A site built from exposed backbone and polar side chains poses a chemical problem: water already satisfies these groups, so a binder must replace the hydrogen bonds it displaces. The site here, on the protein HrpF, consists mainly of the loops and helical turns near the N-terminus, and the binder is an antibody Fv. All structures and binding outcomes below are computed estimates, and none has been measured.

Target sequence: MSIAQISLPKGVGPHAEKLFDAITQASNADELNRAGGKAEGFVLGLESTKAIKSQVAESLYVAYDDAASQRAAELA

Starting design: VH: QVQLVQSGAEVKKPGASVKVSCKAFGYTFTNYAIHWVRQAPGQGLEWVGWINPNNGETNYAQKFQGRVTMTRDTSISTAYMELSRLRSDDTAVYYCARFTNSIQGLGIWGQGTMVTVSS VL: DIQMTQSPSSVSASVGDRVTIACRASESNGYDFNWYQQRPGKAPQLLIYADDTLQSGVPSRFSGSGSGTDFTLTINSLQPEDFATYYCQQYYDQIVTFGGGTKLEIK

Folding the sequences together gives this model.
Amino acid sequence: MSIAQISLPKGVGPHAEKLFDAITQASNADELNRAGGKAEGFVLGLESTKAIKSQVAESLYVAYDDAASQRAAELA
Amino acid sequence: QVQLVQSGAEVKKPGASVKVSCKAFGYTFTNYAIHWVRQAPGQGLEWVGWINPNNGETNYAQKFQGRVTMTRDTSISTAYMELSRLRSDDTAVYYCARFTNSIQGLGIWGQGTMVTVSS
Amino acid sequence: DIQMTQSPSSVSASVGDRVTIACRASESNGYDFNWYQQRPGKAPQLLIYADDTLQSGVPSRFSGSGSGTDFTLTINSLQPEDFATYYCQQYYDQIVTFGGGTKLEIK
Repeated sequence: MSIAQISLPKGVGPHAEKLFDAITQASNADELNRAGGKAEGFVLGLESTKAIKSQVAESLYVAYDDAASQRAAELA
Repeated sequence: QVQLVQSGAEVKKPGASVKVSCKAFGYTFTNYAIHWVRQAPGQGLEWVGWINPNNGETNYAQKFQGRVTMTRDTSISTAYMELSRLRSDDTAVYYCARFTNSIQGLGIWGQGTMVTVSS
Repeated sequence: DIQMTQSPSSVSASVGDRVTIACRASESNGYDFNWYQQRPGKAPQLLIYADDTLQSGVPSRFSGSGSGTDFTLTINSLQPEDFATYYCQQYYDQIVTFGGGTKLEIK
């Protein structure tokens, strides 16, 4: 799933995509857990500062969770 | 060569429906939303809505809510926009378009489909 | 919903002129502005994204600037191929909004 269609504030999109790629390209479980944690912290930061609405935050969490679950299955 | 190719021109009477197709080439169809934008003769651009081809989720402009239905067939990489209860002021060129990656701008456009609604 | 007001609605100019087109959003939301060029009979083309970044292949005579609710497109040293209609656009809260357009005509 791509995050490119999720509406994001100025400058946020490239970072969101970089974090997504880190999840999908993780080479082991340790890298995957770190990448997932960074992505979740990123969304929490955006939501807690009101930079994005709750619905947008949920869309990002779902995209990152799905990518992480898929990558975990590929690494098993 | 990323490309969006649309179905041909349509002539319809008021009260009918029209279904325009948009076939995607050169990329993974399910990775990008397909947006629909229309333009009446001599007028500006008007966003109709988008569809996420991966899960079928849609978001329609308020003006079209209740008259537009967007669907897709992932097996042939094709998106559809159906507009019902047509009126003469629905006469327009209908474009499909796609964002380029993370820049959130519509960088890929179909060639347009002219829909004419006349009695 | 965001309202986008472009001004002027049309402008008449000569080759070599400097032209400025304005776009005003009804509220500030911190999201990117994009600009499109549409030549007669053609689909729109993305010209500028993220307020001021030129799309690949776009000549350096084009520039974007602005902040908050007020954004501008500037064309320095107008060329014959620049006679077209220009649109601003924002994607906010999953909704695409276009400005009303500015038609640039040869004087």

H: and L: mark the antibody's heavy and light chains, each numbered sequentially, and residues without a prefix belong to the target. Each mutant is compared with its parent, the best design so far, and its substitutions are carried forward only if it becomes the new parent.

Would you expect L:D32E to loosen the antibody's hold on the target?

Prediction: No, the hold is about the same. In CDR-L1, L:D32 rests against K10 and forms a salt bridge with it. The longer glutamate keeps the packing but loses the bridge, while L:D51 gains packing against K10. This particular bridge therefore seems dispensable.

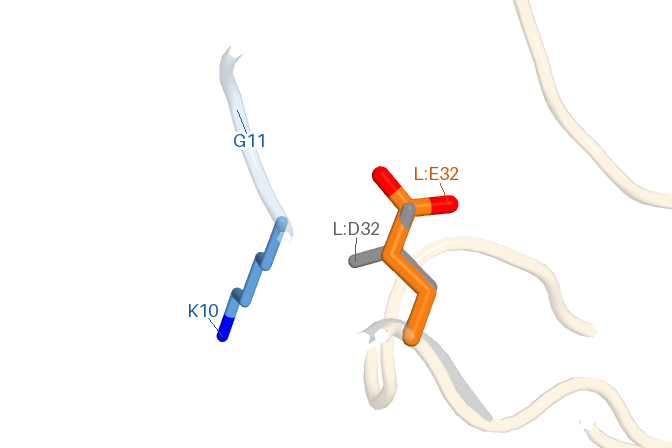
L:D32E beside target K10 and G11, with the old side chain in gray, the new one in orange and target residues in blue. In every panel, a dashed line is a polar contact in that particular model; the description keeps to bonds found in a majority of the models.

Is H:Y32E/H:N52T/L:Y31V/L:D93Q a gain-of-affinity combination?

Prediction: No, it greatly reduces computed affinity. In the parent, H:Y32 lies against A4, H:N52 grazes Q5, L:Y31 covers S7, L8 and P9, and L:D93 pairs with K53 while its backbone bonds to S7. The mutant cannot be placed reliably on the target. Losing the aromatic packing is a plausible cause, but no single substitution can be blamed.

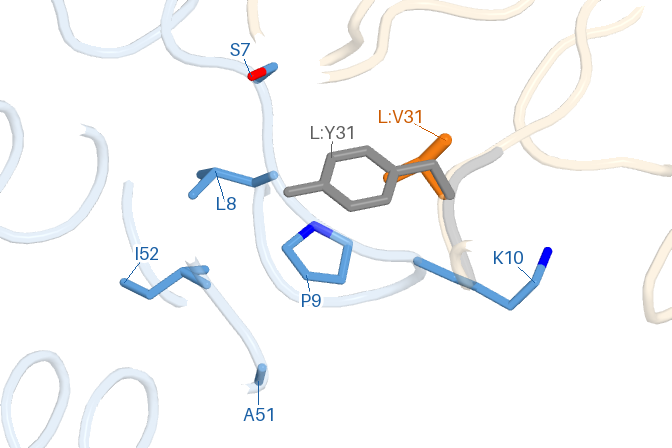
L:Y31V, laid onto the parent's pose, with target S7 to K10, A51 and I52.

Any binding penalty from H:S102Y/L:Y91L?

Prediction: Yes, a large one. H:S102 in CDR-H3 hydrogen-bonds to E17, and L:Y91 in CDR-L3 bonds to the Q5 backbone while touching Q5 and S7. Modelling finds no trustworthy arrangement for the mutant. Tyrosine may crowd the serine's place, and leucine has no hydroxyl to offer Q5, so either could be responsible.

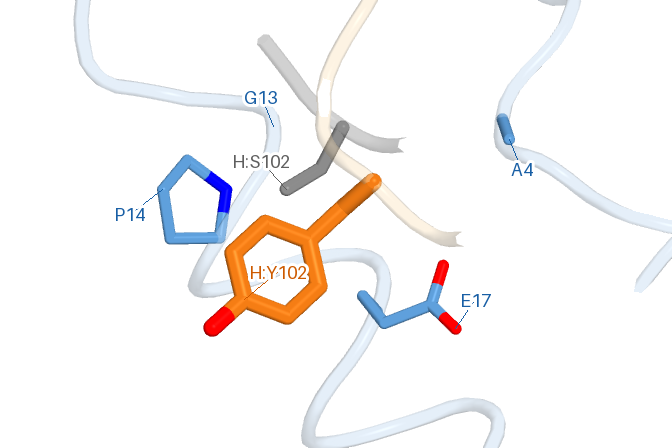
H:S102Y with target A4, G13, P14 and E17.

Is it correct to say that H:N31R/H:N52D outperforms the parent in binding?

Prediction: Correct, by a wide margin, and it becomes the new parent. In CDR-H1, H:N31 offers only a backbone hydrogen bond to S2, whereas arginine reaches the acidic helix residues E17 and D21 and forms salt bridges. In CDR-H2, aspartate turns a glancing contact with Q5 into hydrogen bonds to S2 and Q5. H:W50 and L:Q94 also settle against M1, although L:D32 loses its bridge to K10. Both substitutions look useful, but their contributions cannot be separated.

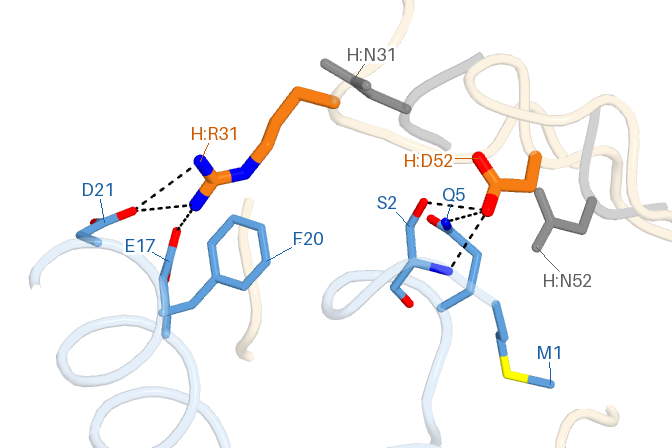
H:N31R/H:N52D with target M1, S2, Q5, E17, F20 and D21.

Suppose L:Y31W were present. Would the antibody become a poorer binder?

Prediction: Yes, a much poorer one. Tryptophan still covers S7, L8 and P9 and still hydrogen-bonds to this loop. However, L:Q94 loses its contact with I6 and its backbone bond to S7, and H:W50 leaves M1. The larger ring may preserve its own contacts at the expense of others.

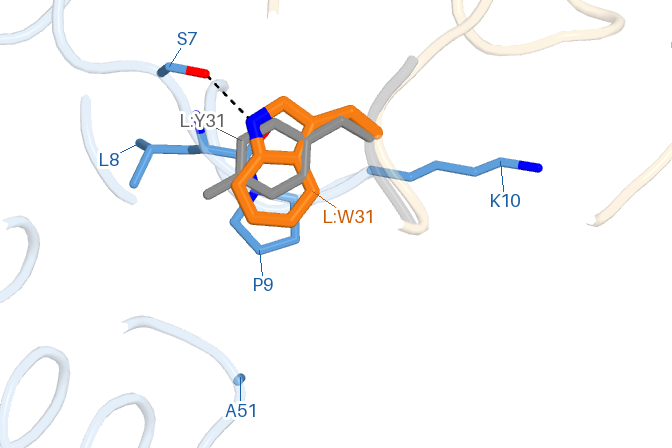
L:Y31W with target S7 to K10 and A51.

Any binding benefit from H:Q104V/L:D32Q?

Prediction: None, it is a serious liability. The amide of H:Q104 in CDR-H3 hydrogen-bonds to the backbone of A4, I6 and L8, while the short, nonpolar valine makes no lasting contact. L:Q32 touches K10 as the aspartate does. New packing by H:S102 and H:I103 does not compensate. The lost backbone bonds are the likelier cause, though the pair does not isolate them.

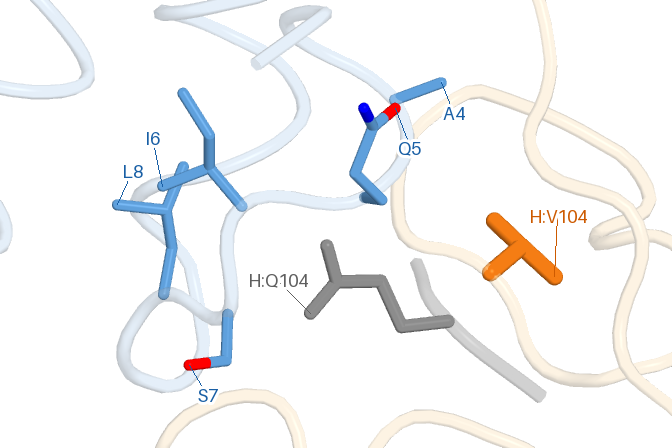
H:Q104V with target A4 to L8.

Would you expect H:E57N to loosen the hold on the target?

Prediction: Yes, it loosens. H:E57 in CDR-H2 lies against M1 and hydrogen-bonds to its backbone. Asparagine, shorter and neutral, keeps neither contact, and the packing of H:W50 on M1 and a bond from H:D52 to S2 also disappear. Glutamate's reach or charge probably helps hold the target's N-terminus in place.

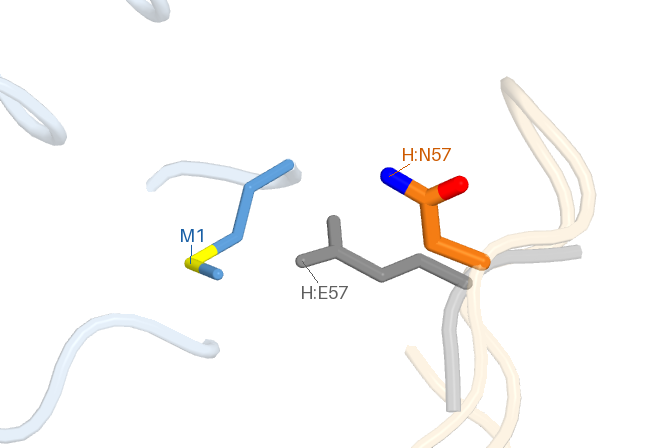
H:E57N with target M1.

Is L:Q94N a gain-of-affinity substitution?

Prediction: Yes, computed affinity improves, and this mutant becomes the parent. The shorter amide in CDR-L3 retains the hydrogen bonds with S7 and the packing on M1, but gives up Q5 and I6. Elsewhere, H:R31 gains contact with F20, and H:Y32 bonds to E17. The smaller residue may let the whole interface seat more comfortably.

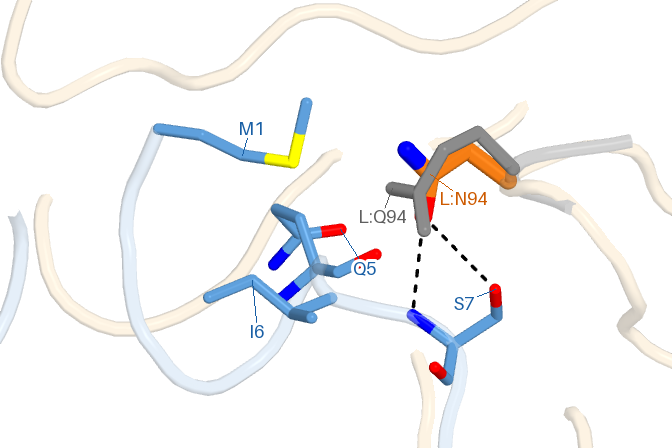
L:Q94N with target M1, Q5, I6 and S7.

Any binding penalty from H:Q104N/L:N94E?

Prediction: Yes, a penalty. H:N104 keeps an amide but loses the bonds to the backbone of A4, I6 and L8, which suggests that glutamine's length matters as well as its polarity. L:E94 still bonds to S7 but no longer touches M1, and H:Y32 releases E17. Either substitution may contribute.

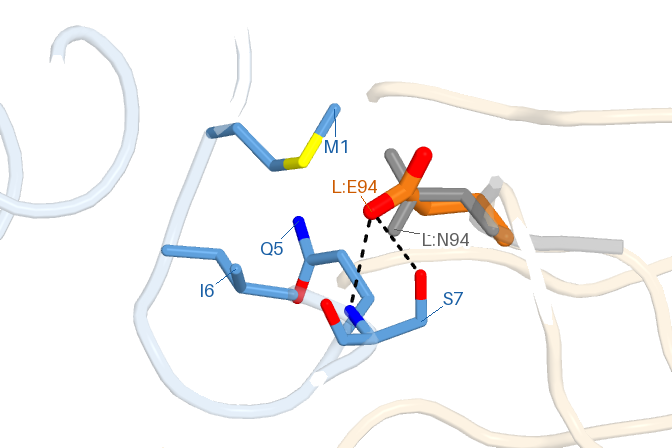
L:N94E with target M1, Q5, I6 and S7.

Is it correct to say that H:G105Y binds better than the parent?

Prediction: Incorrect, it underperforms. Neither glycine nor tyrosine at this CDR-H3 position makes steady contact with the target, so the effect is probably indirect. H:R31 loses F20 and its salt bridge to D21, and H:Y32 loses A4, which apparently outweighs new light-chain bonds to K10.

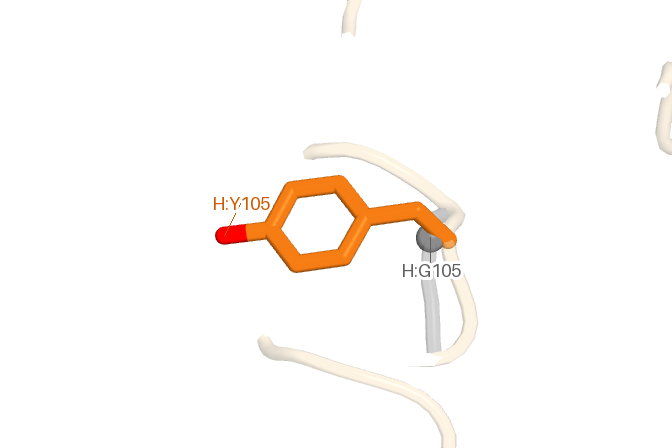
H:G105Y, with no target residue near enough to be drawn.

Suppose the antibody carried L:D93N. Would it become a poorer binder?

Prediction: No, it is about as good as before. In this parent, L:D93 no longer has its starting salt bridge to K53 and bonds to S7 only through its own backbone. The similarly sized asparagine does the same, so the charge appears unnecessary.

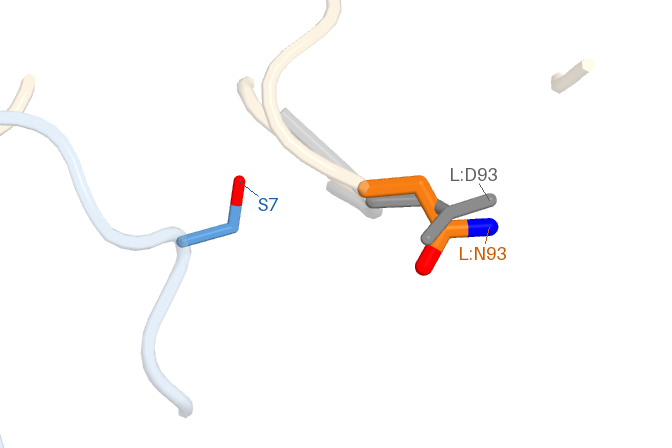
L:D93N with target S7.

Any binding benefit from L:D93Y?

Prediction: None, it is a liability. Tyrosine keeps the backbone bond to S7 and adds packing against K53 and V56, and L:Y91 gains hydrogen bonds. Yet L:Y92 loses its bond to K53, and L:N94 loses bonds to S7. Since asparagine is tolerated here, bulk that disturbs the neighbours is a likelier explanation than lost charge.

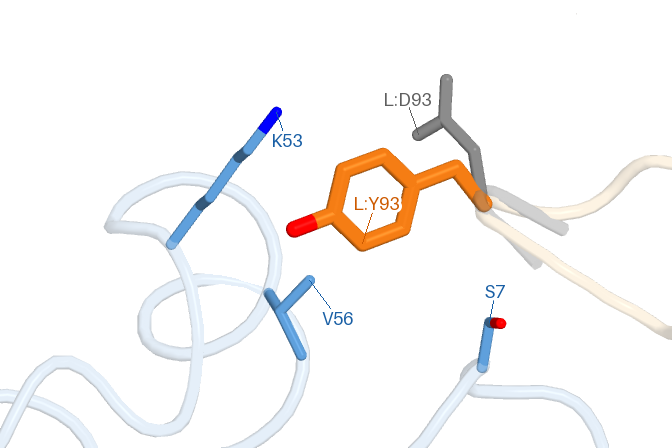
L:D93Y with target S7, K53 and V56.

Would you expect L:G30W to loosen the antibody's grip?

Prediction: Yes, it loosens. The backbone-to-backbone bond between this CDR-L1 position and K10 survives, but the indole adds no target contact. L:D51 loses packing on K10 and L:Y92 its bond to K53, while L:D32 and L:Y91 gain polar contacts. These mixed changes do not clearly explain the result.

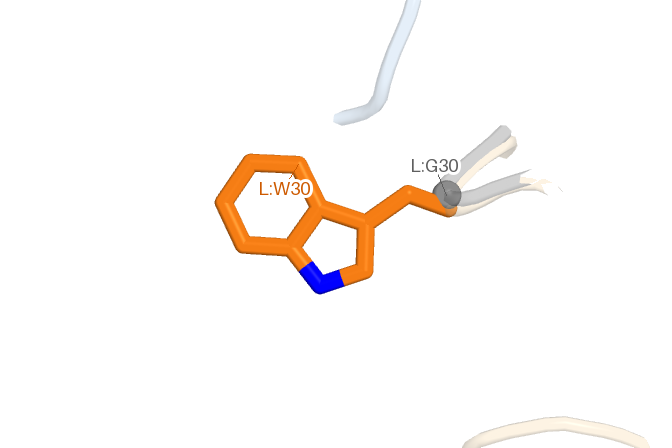
L:G30W, with no target residue close enough to show.

Is H:P53A/H:G105Y/L:D32A/L:F33V a gain-of-affinity combination?

Prediction: Yes, modelled affinity improves, and all four substitutions pass into the new parent. Of the new residues, only L:A32 steadily touches the target, lying against K10 as the aspartate does. H:I103 gains packing on P14, while H:R31 leaves F20 and some hydrogen bonds to E17 are lost. The contacts do not account for the gain. Because H:G105Y alone is unfavorable, the other substitutions may offset it or reshape the loops to accommodate it.

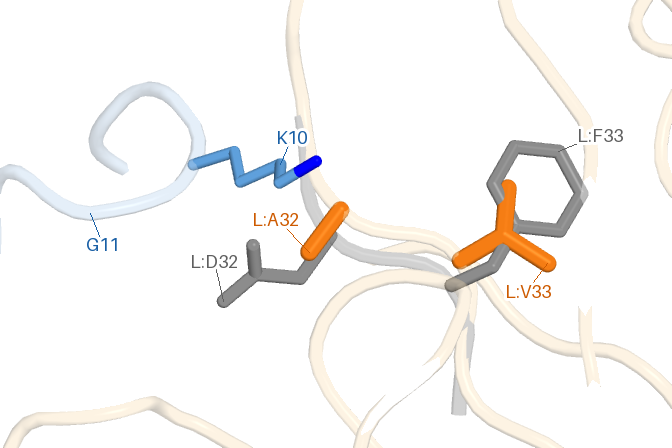
L:D32A/L:F33V with target K10 and G11.

Any binding penalty from L:Y31E?

Prediction: Yes, a severe one. The parent's tyrosine spreads across S7, L8 and P9 and bonds to the S7 backbone. With glutamate, no dependable pose emerges. A flexible, charged side chain is probably a poor replacement for a flat ring against this uncharged stretch.

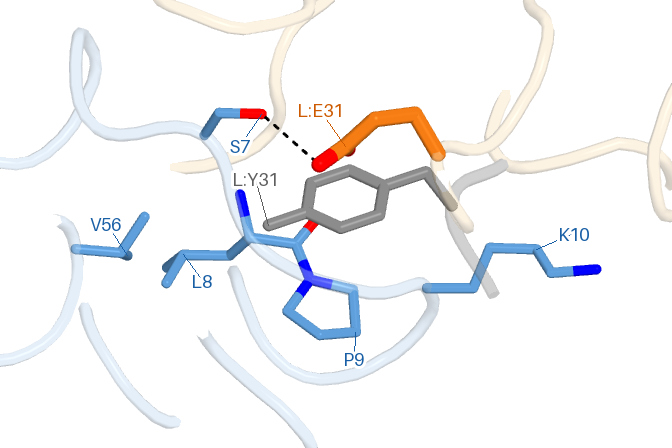
L:Y31E with target S7 to K10 and V56.

Is it correct to say that L:Y31K/L:Y91S outperforms the parent in binding?

Prediction: Incorrect, it falls far short. The substitutions remove the rings that contact Q5 and S7 to P9, along with the tyrosine hydroxyls. The mutant's position on the target is too uncertain to assign contacts. The result fits a need for these tyrosines, without showing which matters more.

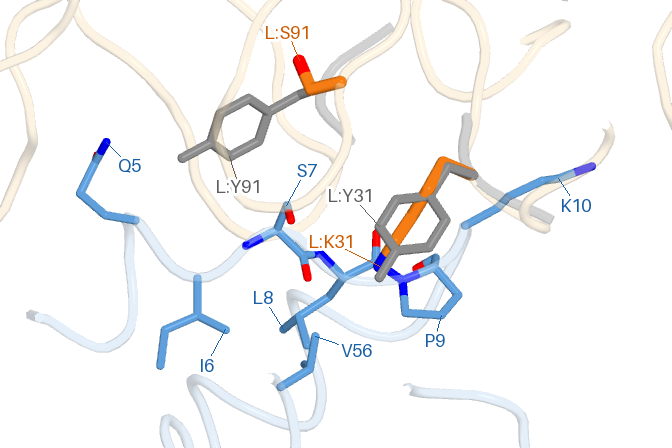
L:Y31K/L:Y91S, laid onto the parent's pose, with target Q5 to K10 and V56.

The best design overall is H:N31R/H:N52D/H:P53A/H:G105Y/L:D32A/L:F33V/L:Q94N. It is predicted to bind far better than the starting design, and its interface is modelled with confidence.

Final design: VH: QVQLVQSGAEVKKPGASVKVSCKAFGYTFTRYAIHWVRQAPGQGLEWVGWIDANNGETNYAQKFQGRVTMTRDTSISTAYMELSRLRSDDTAVYYCARFTNSIQYLGIWGQGTMVTVSS VL: DIQMTQSPSSVSASVGDRVTIACRASESNGYAVNWYQQRPGKAPQLLIYADDTLQSGVPSRFSGSGSGTDFTLTINSLQPEDFATYYCQQYYDNIVTFGGGTKLEIK

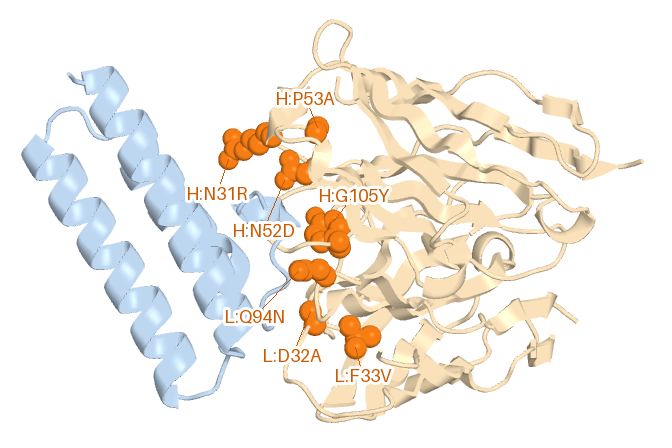
The final complex, with the target in pale blue, the antibody in pale orange and side chains that differ from the start as orange spheres.

The predictions favor a binder that follows the target from M1 to K10 and satisfies its exposed backbone. That calls for a long amide at H:Q104, glutamate at H:E57 to reach M1, and a short amide at L:N94 beside S7. Tyrosine is strongly preferred at L:Y31, where even tryptophan fares badly. L:Y91 offers similar packing and hydrogen bonding, although it, like H:Q104, is only ever changed alongside another residue.

Around this core, the predictions favor H:R31 facing the acidic E17 and D21, together with H:D52 bonding to S2. L:D51 supplies the salt bridge to K10, and a negative charge seems optional at light-chain positions 32 and 93. The changes to avoid are shortening the side chains that reach the target backbone from H:E57 and H:Q104, replacing L:Y31 or L:Y91, and putting bulky rings in place of L:G30 or L:D93.